Researcher: The target is a fibrinogen C-terminal domain-containing protein from Percomorphaceae.

Target sequence: MKTPFDNLLIAYAFFLSLLKTFGGKDCSKIRAQSPRAPSGVYVIQPAGNETRLRVYCEMRQTGGWIVIQRRSGGAVSFERGWAQYRHGFGSLTYDHWLGLDKMHMLTKDTDKVWTLRVDLWDHEGGYAFAEYRDFRIGDEGTAYRLHVGTYKGNAGDALRGAYPGADQNGAGFSTSDRDNDNCSPCIHGDVAFNRCTDKHGGGWWYSGCGSAALNGDWHSSDDPIGWGSGLHWLTWKPVPYSAKVSRMMIKSD

Starting minibinder: MSMYEKIYEKLKGLTEEEVKETWEITIAIFDDFIEKNPPYASKARKELRQINKVFEKRLAELKQ

Predicted complex (target, then binder):
């Protein structure tokens, strides 16, 4: 019987065997070339690019997924500025944001179709997901504009919205120091505000402001939750509710 | 060939920056294991310390 330590050494030997292979363009290609590749941190090099990226690959029977966002607690702050959301922050083996530049680099190749998967866990043991085919984001000049295609899942299509005018498809990314959220001002109930980030706290593809945002303040199950605060996906959990765990990941077809 | 010799041979083919990147990933792999497997944490830390010496040696050679 192999111990957990034996499995560590096997996984590390496999990592070493990949150091010189350019067939590792993304987690899907690593998985296809090495069907027993474990989930973990890998170095990838997207096609036609000299840049190498460190990513966490979530390896599944259906392929390898690059994790672009993970939330499981409050230890890593997501109340960050434009430069941090552009470059990435946190720990690849824990809560992190991969970085908008890296996400753009990965998804800009129009010869590939990328699927975005959003996994959501509530505080009561419940789980839901959303998948979007043809996920991509624009470059910094477009404010990393969000594009999502066909939805499937059971969390509901919150990126297109729980209500009229909530559609975030086509929205630019906003942070506390870079506003692209279409508020002039935004009005919610009897409250007016100039920036979605003033209420939500984290960077996201806000559109006046929309029905999904996963980069807000993390809340335990007994914390009071204000309007717009937390990790929310309104088609799954109407406000006020903040998810216990979120994970966003992308896979090439 | 020992695991440490295998690591060193892989590092010989890398630039200084690639060695630094590989070292960061190595630490992340072992740290993740240590957090998830407390009964094996001491054994994994001991192994990582030996691996770190290999990276230190190679980086010193590259900096010359």
């Amino acid at each position: 019987m192999k111990t957990p330590f034996d499995n560590l050494l096997i996984a590390y030997a496999f990592f070493l065997s990949l150091l010189k292979t350019f067939g590792g363009k993304d987690c899907s290609k690593i998985r296809a070339q090495s069907p027993r590749a474990p989930s973990g941190v890998y170095v990838i090099q997207p096609a036609g690019n000299e840049t190498r990226l460190r990513v966490y690959c979530e390896m599944r029977q259906t392929g390898g997924w690059i994790v672009i966002q993970r939330r499981s607690g409050g230890a890593v702050s997501f109340e960050r500025g434009w430069a941090q959301y552009r470059h990435g922050f946190g720990s690849l083996t824990y809560d992190h944001w991969l970085g908008l530049d890296k996400m753009h680099m990965l998804t800009k190749d129009t010869d590939k179709v990328w699927t975005l998967r959003v996994d959501l866990w509530d505080h009561e043991g419940g789980y839901a997901f959303a998948e979007y085919r043809d996920f991509r984001i624009g470059d910094e000049g477009t404010a990393y504009r969000l594009h999502v295609g066909t939805y499937k899942g059971n969390a509901g299509d919150a990126l297109r919205g729980a209500y009229p005018g909530a559609d975030q498809n086509g929205a630019g990314f906003s942070t506390s120091d870079r506003d692209n959220d279409n508020c002039s001002p935004c009005i919610h109930g009897d409250v007016a505000f100039n920036r979605c980030t003033d209420k939500h706290g984290g960077g996201w593809w806000y559109s006046g402001c929309g029905s999904a945002a996963l980069n807000g303040d993390w809340h335990s199950s007994d914390d009071p939750i204000g309007w717009g605060s937390g990790l929310h996906w309104l088609t799954w959990k109407p406000v006020p509710y903040s998810a216990k765990v979120s994970r966003m990941m992308i896979k090439s077809d | 060939m020992s695991m440490y010799e295998k690591i060193y041979e892989k590092l010989k083919g890398l630039t200084e920056e690639e060695v630094k990147e590989t070292w960061e990933i190595t630490i992340a792999i072992f740290d993740d294991f240590i957090e998830k497997n407390p009964p094996y944490a001491s054994k994994a830390r001991k192994e990582l310390r030996q691996i770190n010496k290999v990276f230190e040696k190679r980086l010193a050679e590259l900096k010359q």

Modeller: All structures and binding effects here are computed, not measured.

Researcher: What does F33W/A44S/E47D do to the binder?

Modeller: Predicted affinity falls. Binder Phe33 in helix 2 lies against target Pro4, Phe5 and Leu8, while Glu47 in helix 3 meets Phe5 and Ala44 only grazes that patch. The mutant has no reliable pose, so its contacts are unknown.

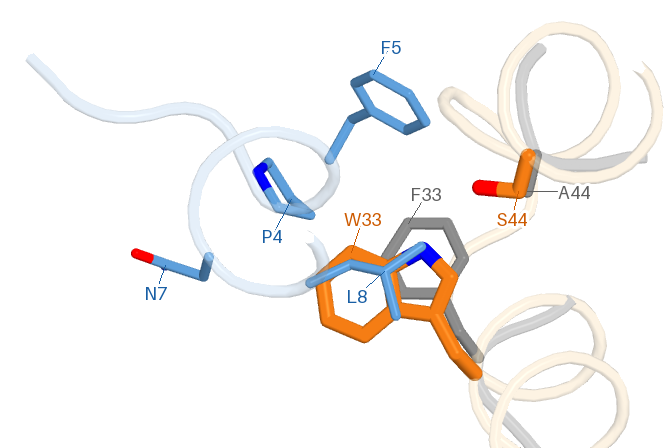
F33W/A44S overlaid near target Pro4, Phe5 and Leu8, with old side chains gray, new ones orange and target residues blue. In every panel, a dashed line is a polar contact in that particular model; the text follows the consensus of the predictions, so the two can differ.

Researcher: And F30Y?

Modeller: It is predicted to be damaging. Binder Phe30 rests on target Leu8 and Tyr12. An added hydroxyl may suit that nonpolar surface poorly, though the mutant's placement is uncertain.

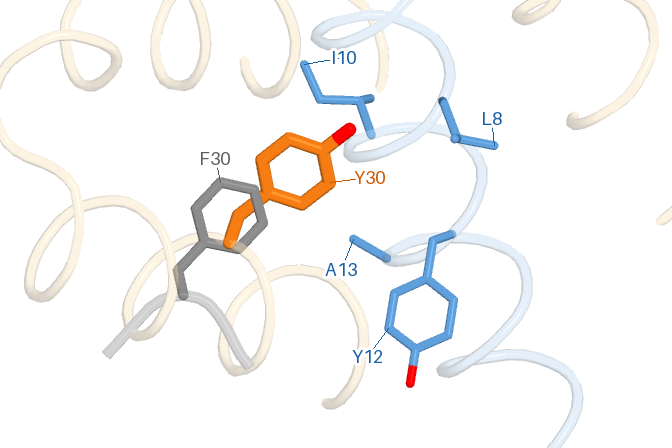
F30Y near target Leu8 and Tyr12.

Researcher: How about E18Q/E35D/A44Q?

Modeller: The modelled interaction gets weaker, with no dependable pose. Binder Glu18 forms a salt bridge with target Arg52, which neutral glutamine cannot keep. Glu35 and Ala44 make little contact, but their substitutions could also contribute.

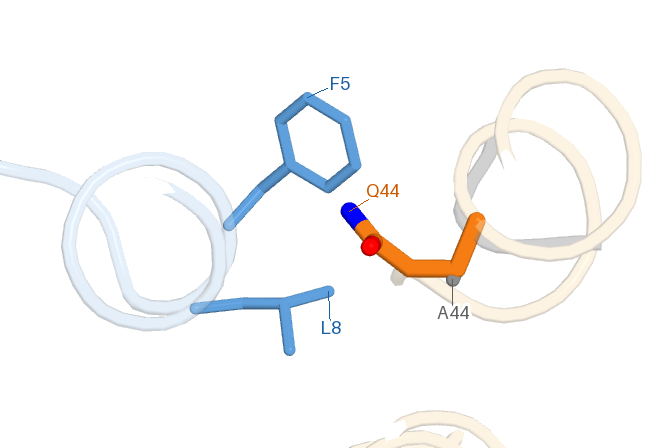
A44Q overlaid near target Phe5 and Leu8.

Researcher: What about F33Y/Y40V/E47N?

Modeller: Predicted affinity drops. All three original residues touch target Phe5, and binder Tyr40 also covers Thr3 and Pro4. Valine offers less surface than a ring, but with the pose unresolved, the cause is unclear.

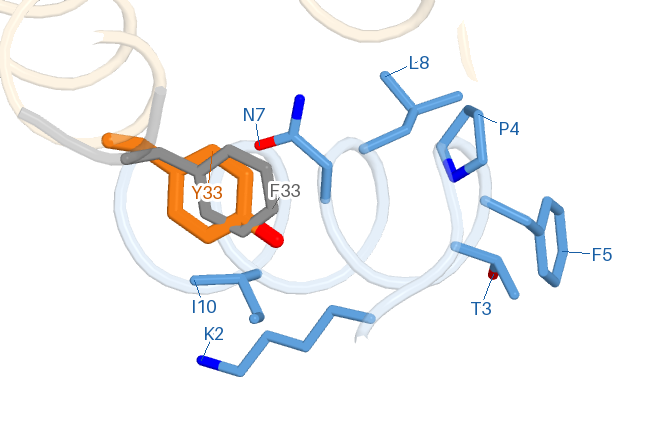
F33Y near target Pro4, Phe5 and Leu8.

Researcher: What happens with K10V/A28L/I29M?

Modeller: This mutant is predicted to be advantageous and becomes the baseline. In binder helix 1, Lys10 only brushes the target, whereas Val10 nestles against Leu16, Leu19 and Lys20. Met29 extends isoleucine's contact with target Phe15 to Ala11 and Tyr12. Leu28 finds no stable partner, and binder Ala44 settles on Phe5. Broader nonpolar packing plausibly explains the combined gain.

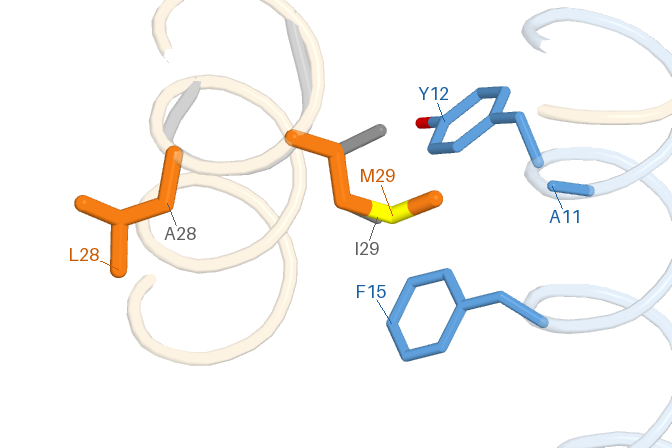
I29M/A28L with target Ala11, Tyr12 and Phe15.

Researcher: And K43R/A44D?

Modeller: Predicted affinity falls sharply. Binder Lys43 and Ala44 both lean on target Phe5. A carboxylate beside that ring may be costly, but the substitutions come together and yield no trustworthy pose.

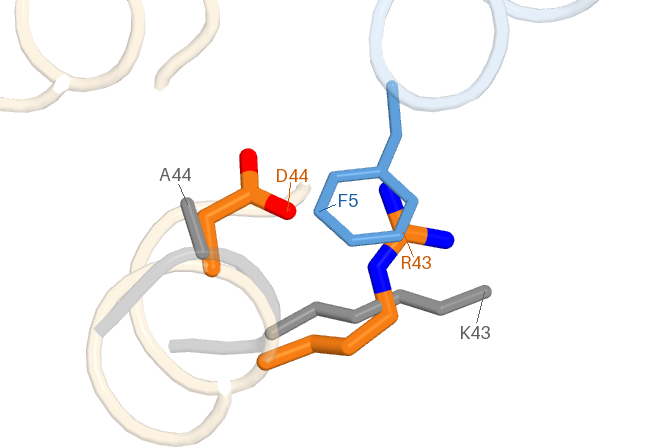
K43R/A44D overlaid near target Phe5.

Researcher: What does I7T/E21A/I25T do?

Modeller: The modelled interaction gets stronger, making this the baseline. Binder Thr7 hydrogen-bonds to target Tyr12, where isoleucine only packed. Ala21 fits against target Val41 and Tyr42, replacing a glutamate with little contact. Thr25 keeps isoleucine's contact with Phe15, adds Gly40 and hydrogen-bonds to the Val41 backbone.

The pose shifts: binder Met3 reaches Tyr12, Glu18 reaches Val43 and Glu17 pairs with Arg54, while Thr26 loses its hydrogen bond to Tyr12. Smaller side chains may let helix 2 sit closer to the target's strands.

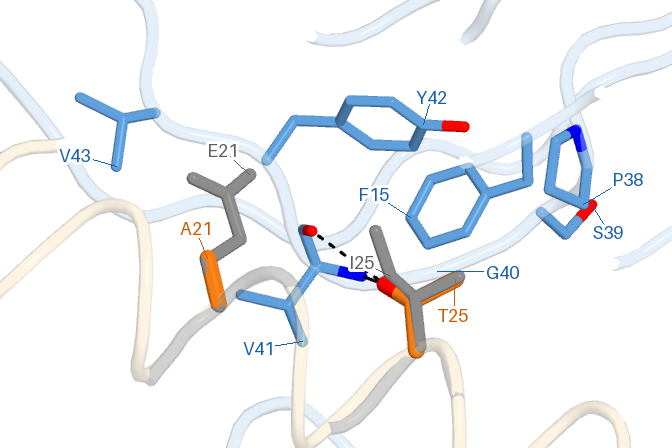
I25T/E21A with target Phe15, Gly40, Val41 and Tyr42.

Researcher: How does N37Y fare?

Modeller: It is predicted to be damaging. In the binder's loop, Asn37 skims target Pro4 and tyrosine packs against it, so the contacts do not explain the loss.

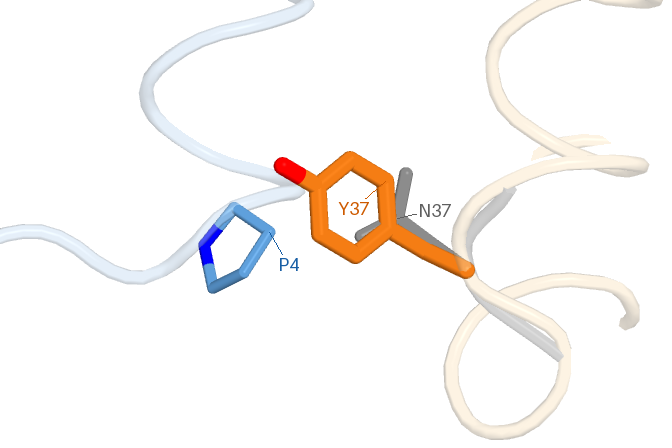
N37Y beside target Pro4.

Researcher: And E18L?

Modeller: The modelled interaction gets much weaker. Leucine keeps target Val43 and adds Phe22, but gives up the Arg52 salt bridge, and binder Glu17 loses its bridge to Arg54. Charge pairing seems worth more here than added nonpolar contact.

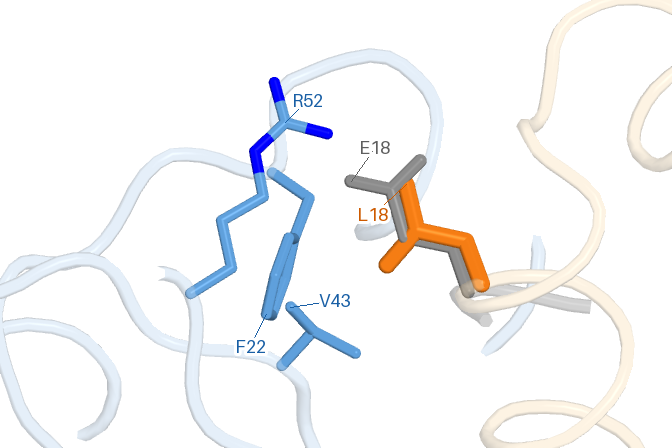
E18L with target Phe22, Val43 and Arg52.

Researcher: What about E24D/I51L?

Modeller: Predicted affinity falls. Binder Asp24 retains glutamate's contact with target Val41 and its salt bridge to Arg54, adding Thr93. Leu51 in helix 3 meets target Tyr12 as isoleucine does. These contacts leave the decline unexplained.

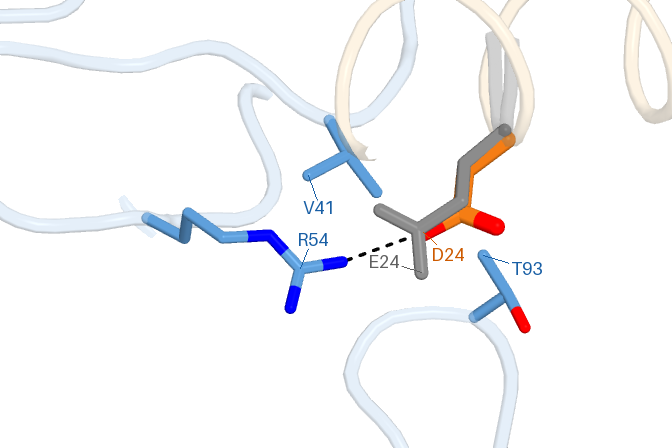
E24D with target Val41, Arg54 and Thr93.

Researcher: What does A21M do?

Modeller: It is predicted to be severely damaging. Methionine loses alanine's fit against target Val41 and Tyr42 and merely grazes Arg52 and Arg54. Binder Glu17, Glu18 and Glu24 lose contacts with Arg54, Val43 and Val41, respectively, suggesting that bulk pries helix 2 away.

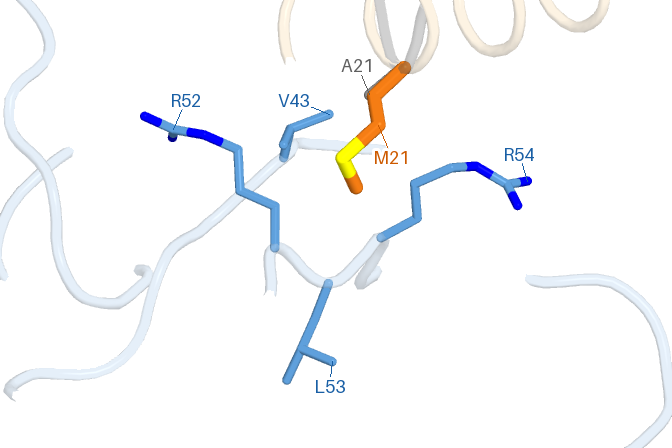
A21M with target Val43, Arg52 and Arg54.

Researcher: And T22A?

Modeller: Predicted affinity rises, and this becomes the baseline. Binder Thr22 touches target Phe15 and Leu19; alanine keeps only Phe15, while binder Thr7 gains Leu16. Alanine favors helices and removes a hydroxyl from nonpolar surroundings, either of which might help.

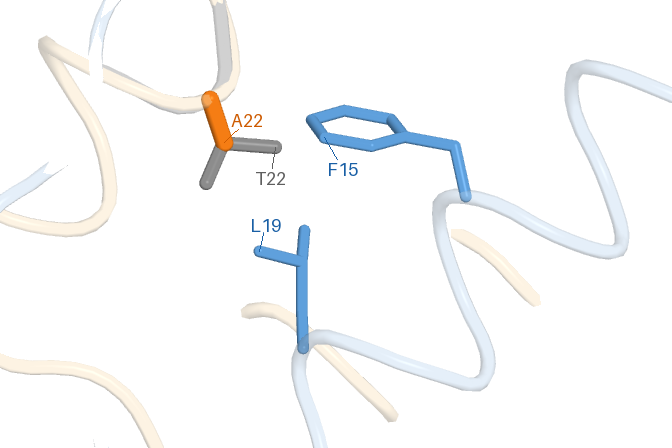
T22A with target Phe15 and Leu19.

Researcher: How about W23R/N37Y/Y40W?

Modeller: The modelled interaction gets far weaker. Neither residue at binder position 23 engages the target steadily. Tyr37 presses on target Pro4, and Trp40 covers Thr3, Pro4 and Phe5 as tyrosine does. Elsewhere, binder Thr7 loses Leu16, Glu17 its Arg54 bridge, and Leu28 a baseline contact with Tyr56. No single substitution can be blamed.

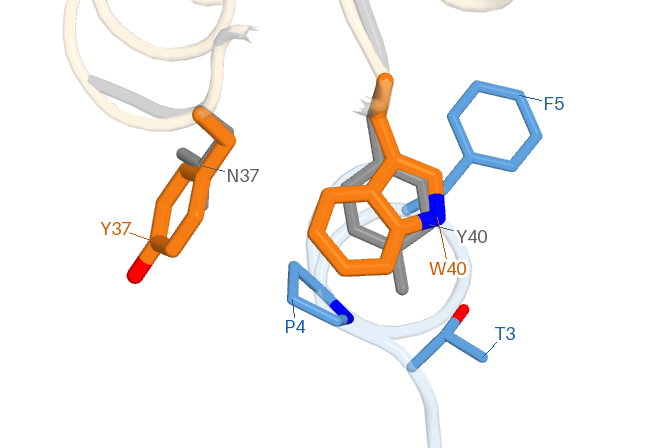
Y40W/N37Y with target Thr3, Pro4 and Phe5.

Researcher: What happens with M29A/N37F/I51M?

Modeller: Predicted affinity falls steeply. Binder Met29 spans target Ala11, Tyr12, Phe15 and Pro38, whereas alanine just brushes Leu8. Phe37 packs against Pro4, Met51 keeps Tyr12, and binder Ala44 leaves Phe5. The space vacated by Met29 is a likely contributor.

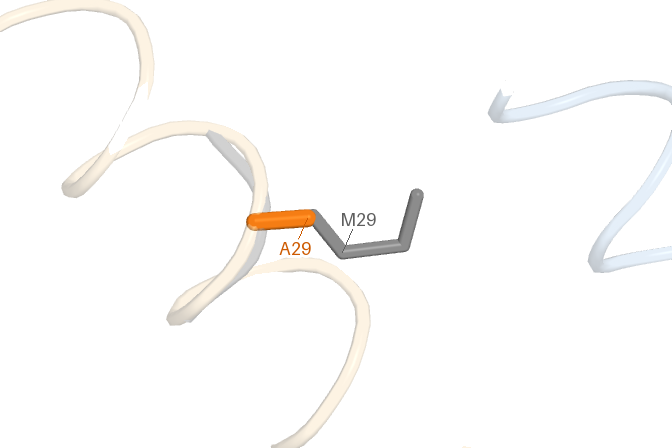
M29A, with no target residue close enough to be drawn.

Researcher: And L14Q/E24R/A44V?

Modeller: This mutant is predicted to be strongly damaging. Binder Gln14 hydrogen-bonds to the backbone of target Leu19, which leucine hardly reaches, and Val44 adds Leu8 to its Phe5 contact, with Met29 also gaining Leu8. But Arg24 abandons Val41 and the Arg54 salt bridge, while binder Glu17 loses Arg54 and Glu18 loses Val43. Repulsion between the arginines may outweigh the gains.

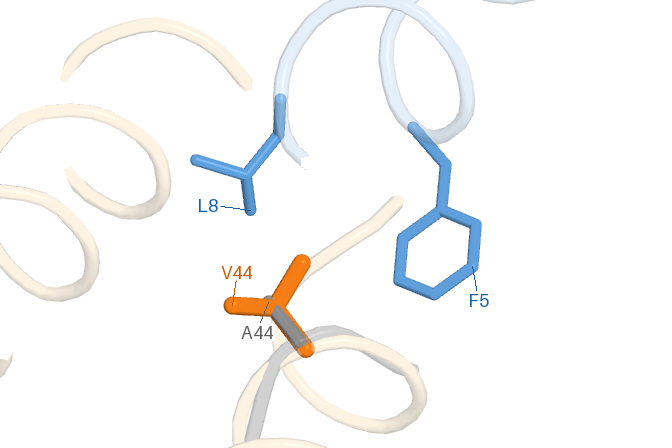
A44V with target Phe5 and Leu8.

Researcher: What about M3L/A21L/F30A?

Modeller: Predicted affinity drops greatly, and the binder cannot be placed reliably. In the baseline, Met3 and Phe30 touch target Tyr12, Phe30 also Leu8, and Ala21 meets Val41 and Tyr42. Crowding at position 21 and removing the ring at 30 are both plausible causes.

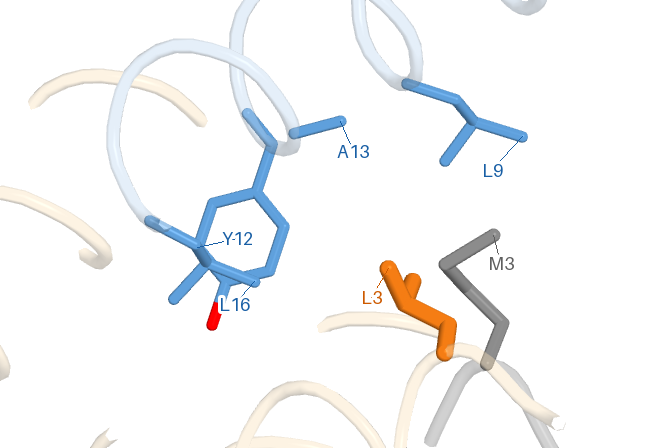
M3L near target Leu9, Tyr12 and Leu16.

Researcher: How does E24D/M29F fare?

Modeller: The modelled interaction gets weaker. Binder Asp24 again keeps target Val41 and Arg54 and adds Thr93, while Phe29 has the same partners as methionine. The contacts give no explanation, although both mutants containing the shorter acid are disfavored.

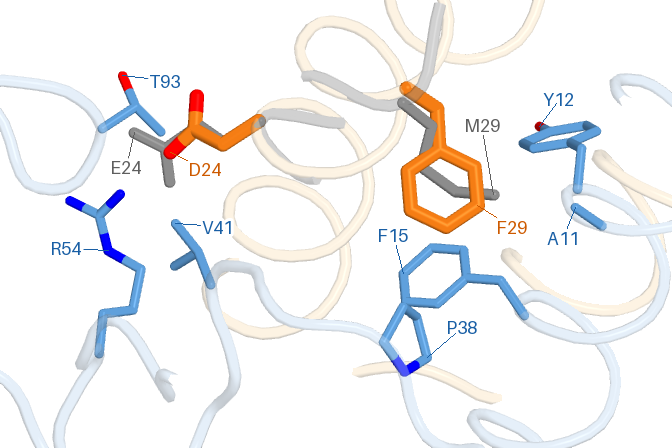
M29F/E24D with target Tyr12, Phe15, Val41 and Arg54.

Researcher: And K20E/D32N?

Modeller: Predicted affinity rises, so this becomes the baseline. Neither original residue, both in binder helix 2, holds a steady contact. Glu20 only grazes target Arg54, and Asn32 stays uninvolved. Binder Glu17 gains Val43 but loses its Arg54 salt bridge. Replacing a positive charge with a negative one near that arginine may help, though the contacts do not establish it.

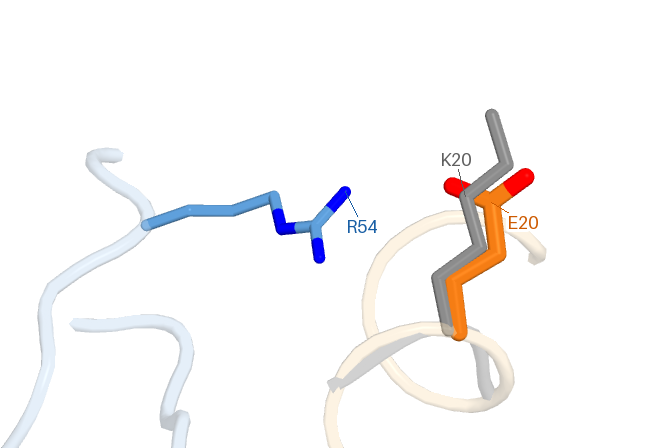
K20E near target Arg54.

Researcher: Which design is best overall?

Modeller: That last mutant, which carries I7T/K10V/K20E/E21A/T22A/I25T/A28L/I29M/D32N. Its modelled interaction is far stronger than the starting design's, and its interface is confidently predicted.

Final sequence: MSMYEKTYEVLKGLTEEEVEAAWETTILMFDNFIEKNPPYASKARKELRQINKVFEKRLAELKQ

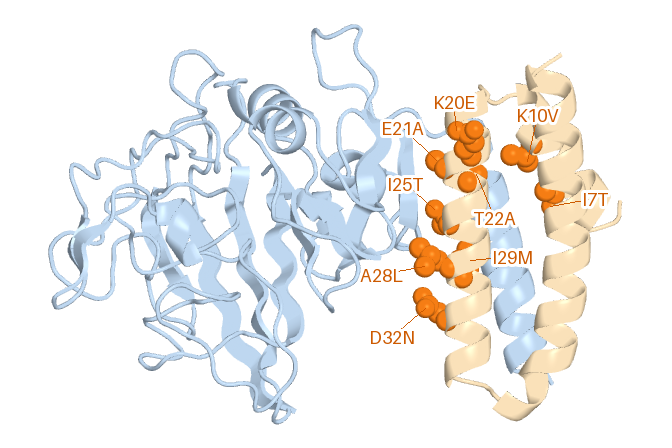
The final complex, with target pale blue, binder pale orange and substituted side chains as orange spheres.

Researcher: What does this target want from a binder?

Modeller: The predictions favor nonpolar coverage of the target's helical face from Pro4 to Lys20. On the binder, that means aromatic Phe30, Phe33 and Tyr40, a long flexible Met29, and Val10, with Lys43, Ala44 and Glu47 around target Phe5.

They favor small residues in the middle of helix 2: alanine at 21 and 22, and threonine at 25 to hydrogen-bond with the target's Val41 backbone. Binder Thr7 likewise bonds to target Tyr12. Glutamates at binder positions 18 and 24 pair with target Arg52 and Arg54.

The clearest things to avoid are bulk at binder position 21, leucine in place of Glu18, and tyrosine at 30 or 37. Shrinking Met29, shortening Glu24 or reversing its charge, and making Ala44 polar also look unfavorable, though that evidence comes only from combined substitutions.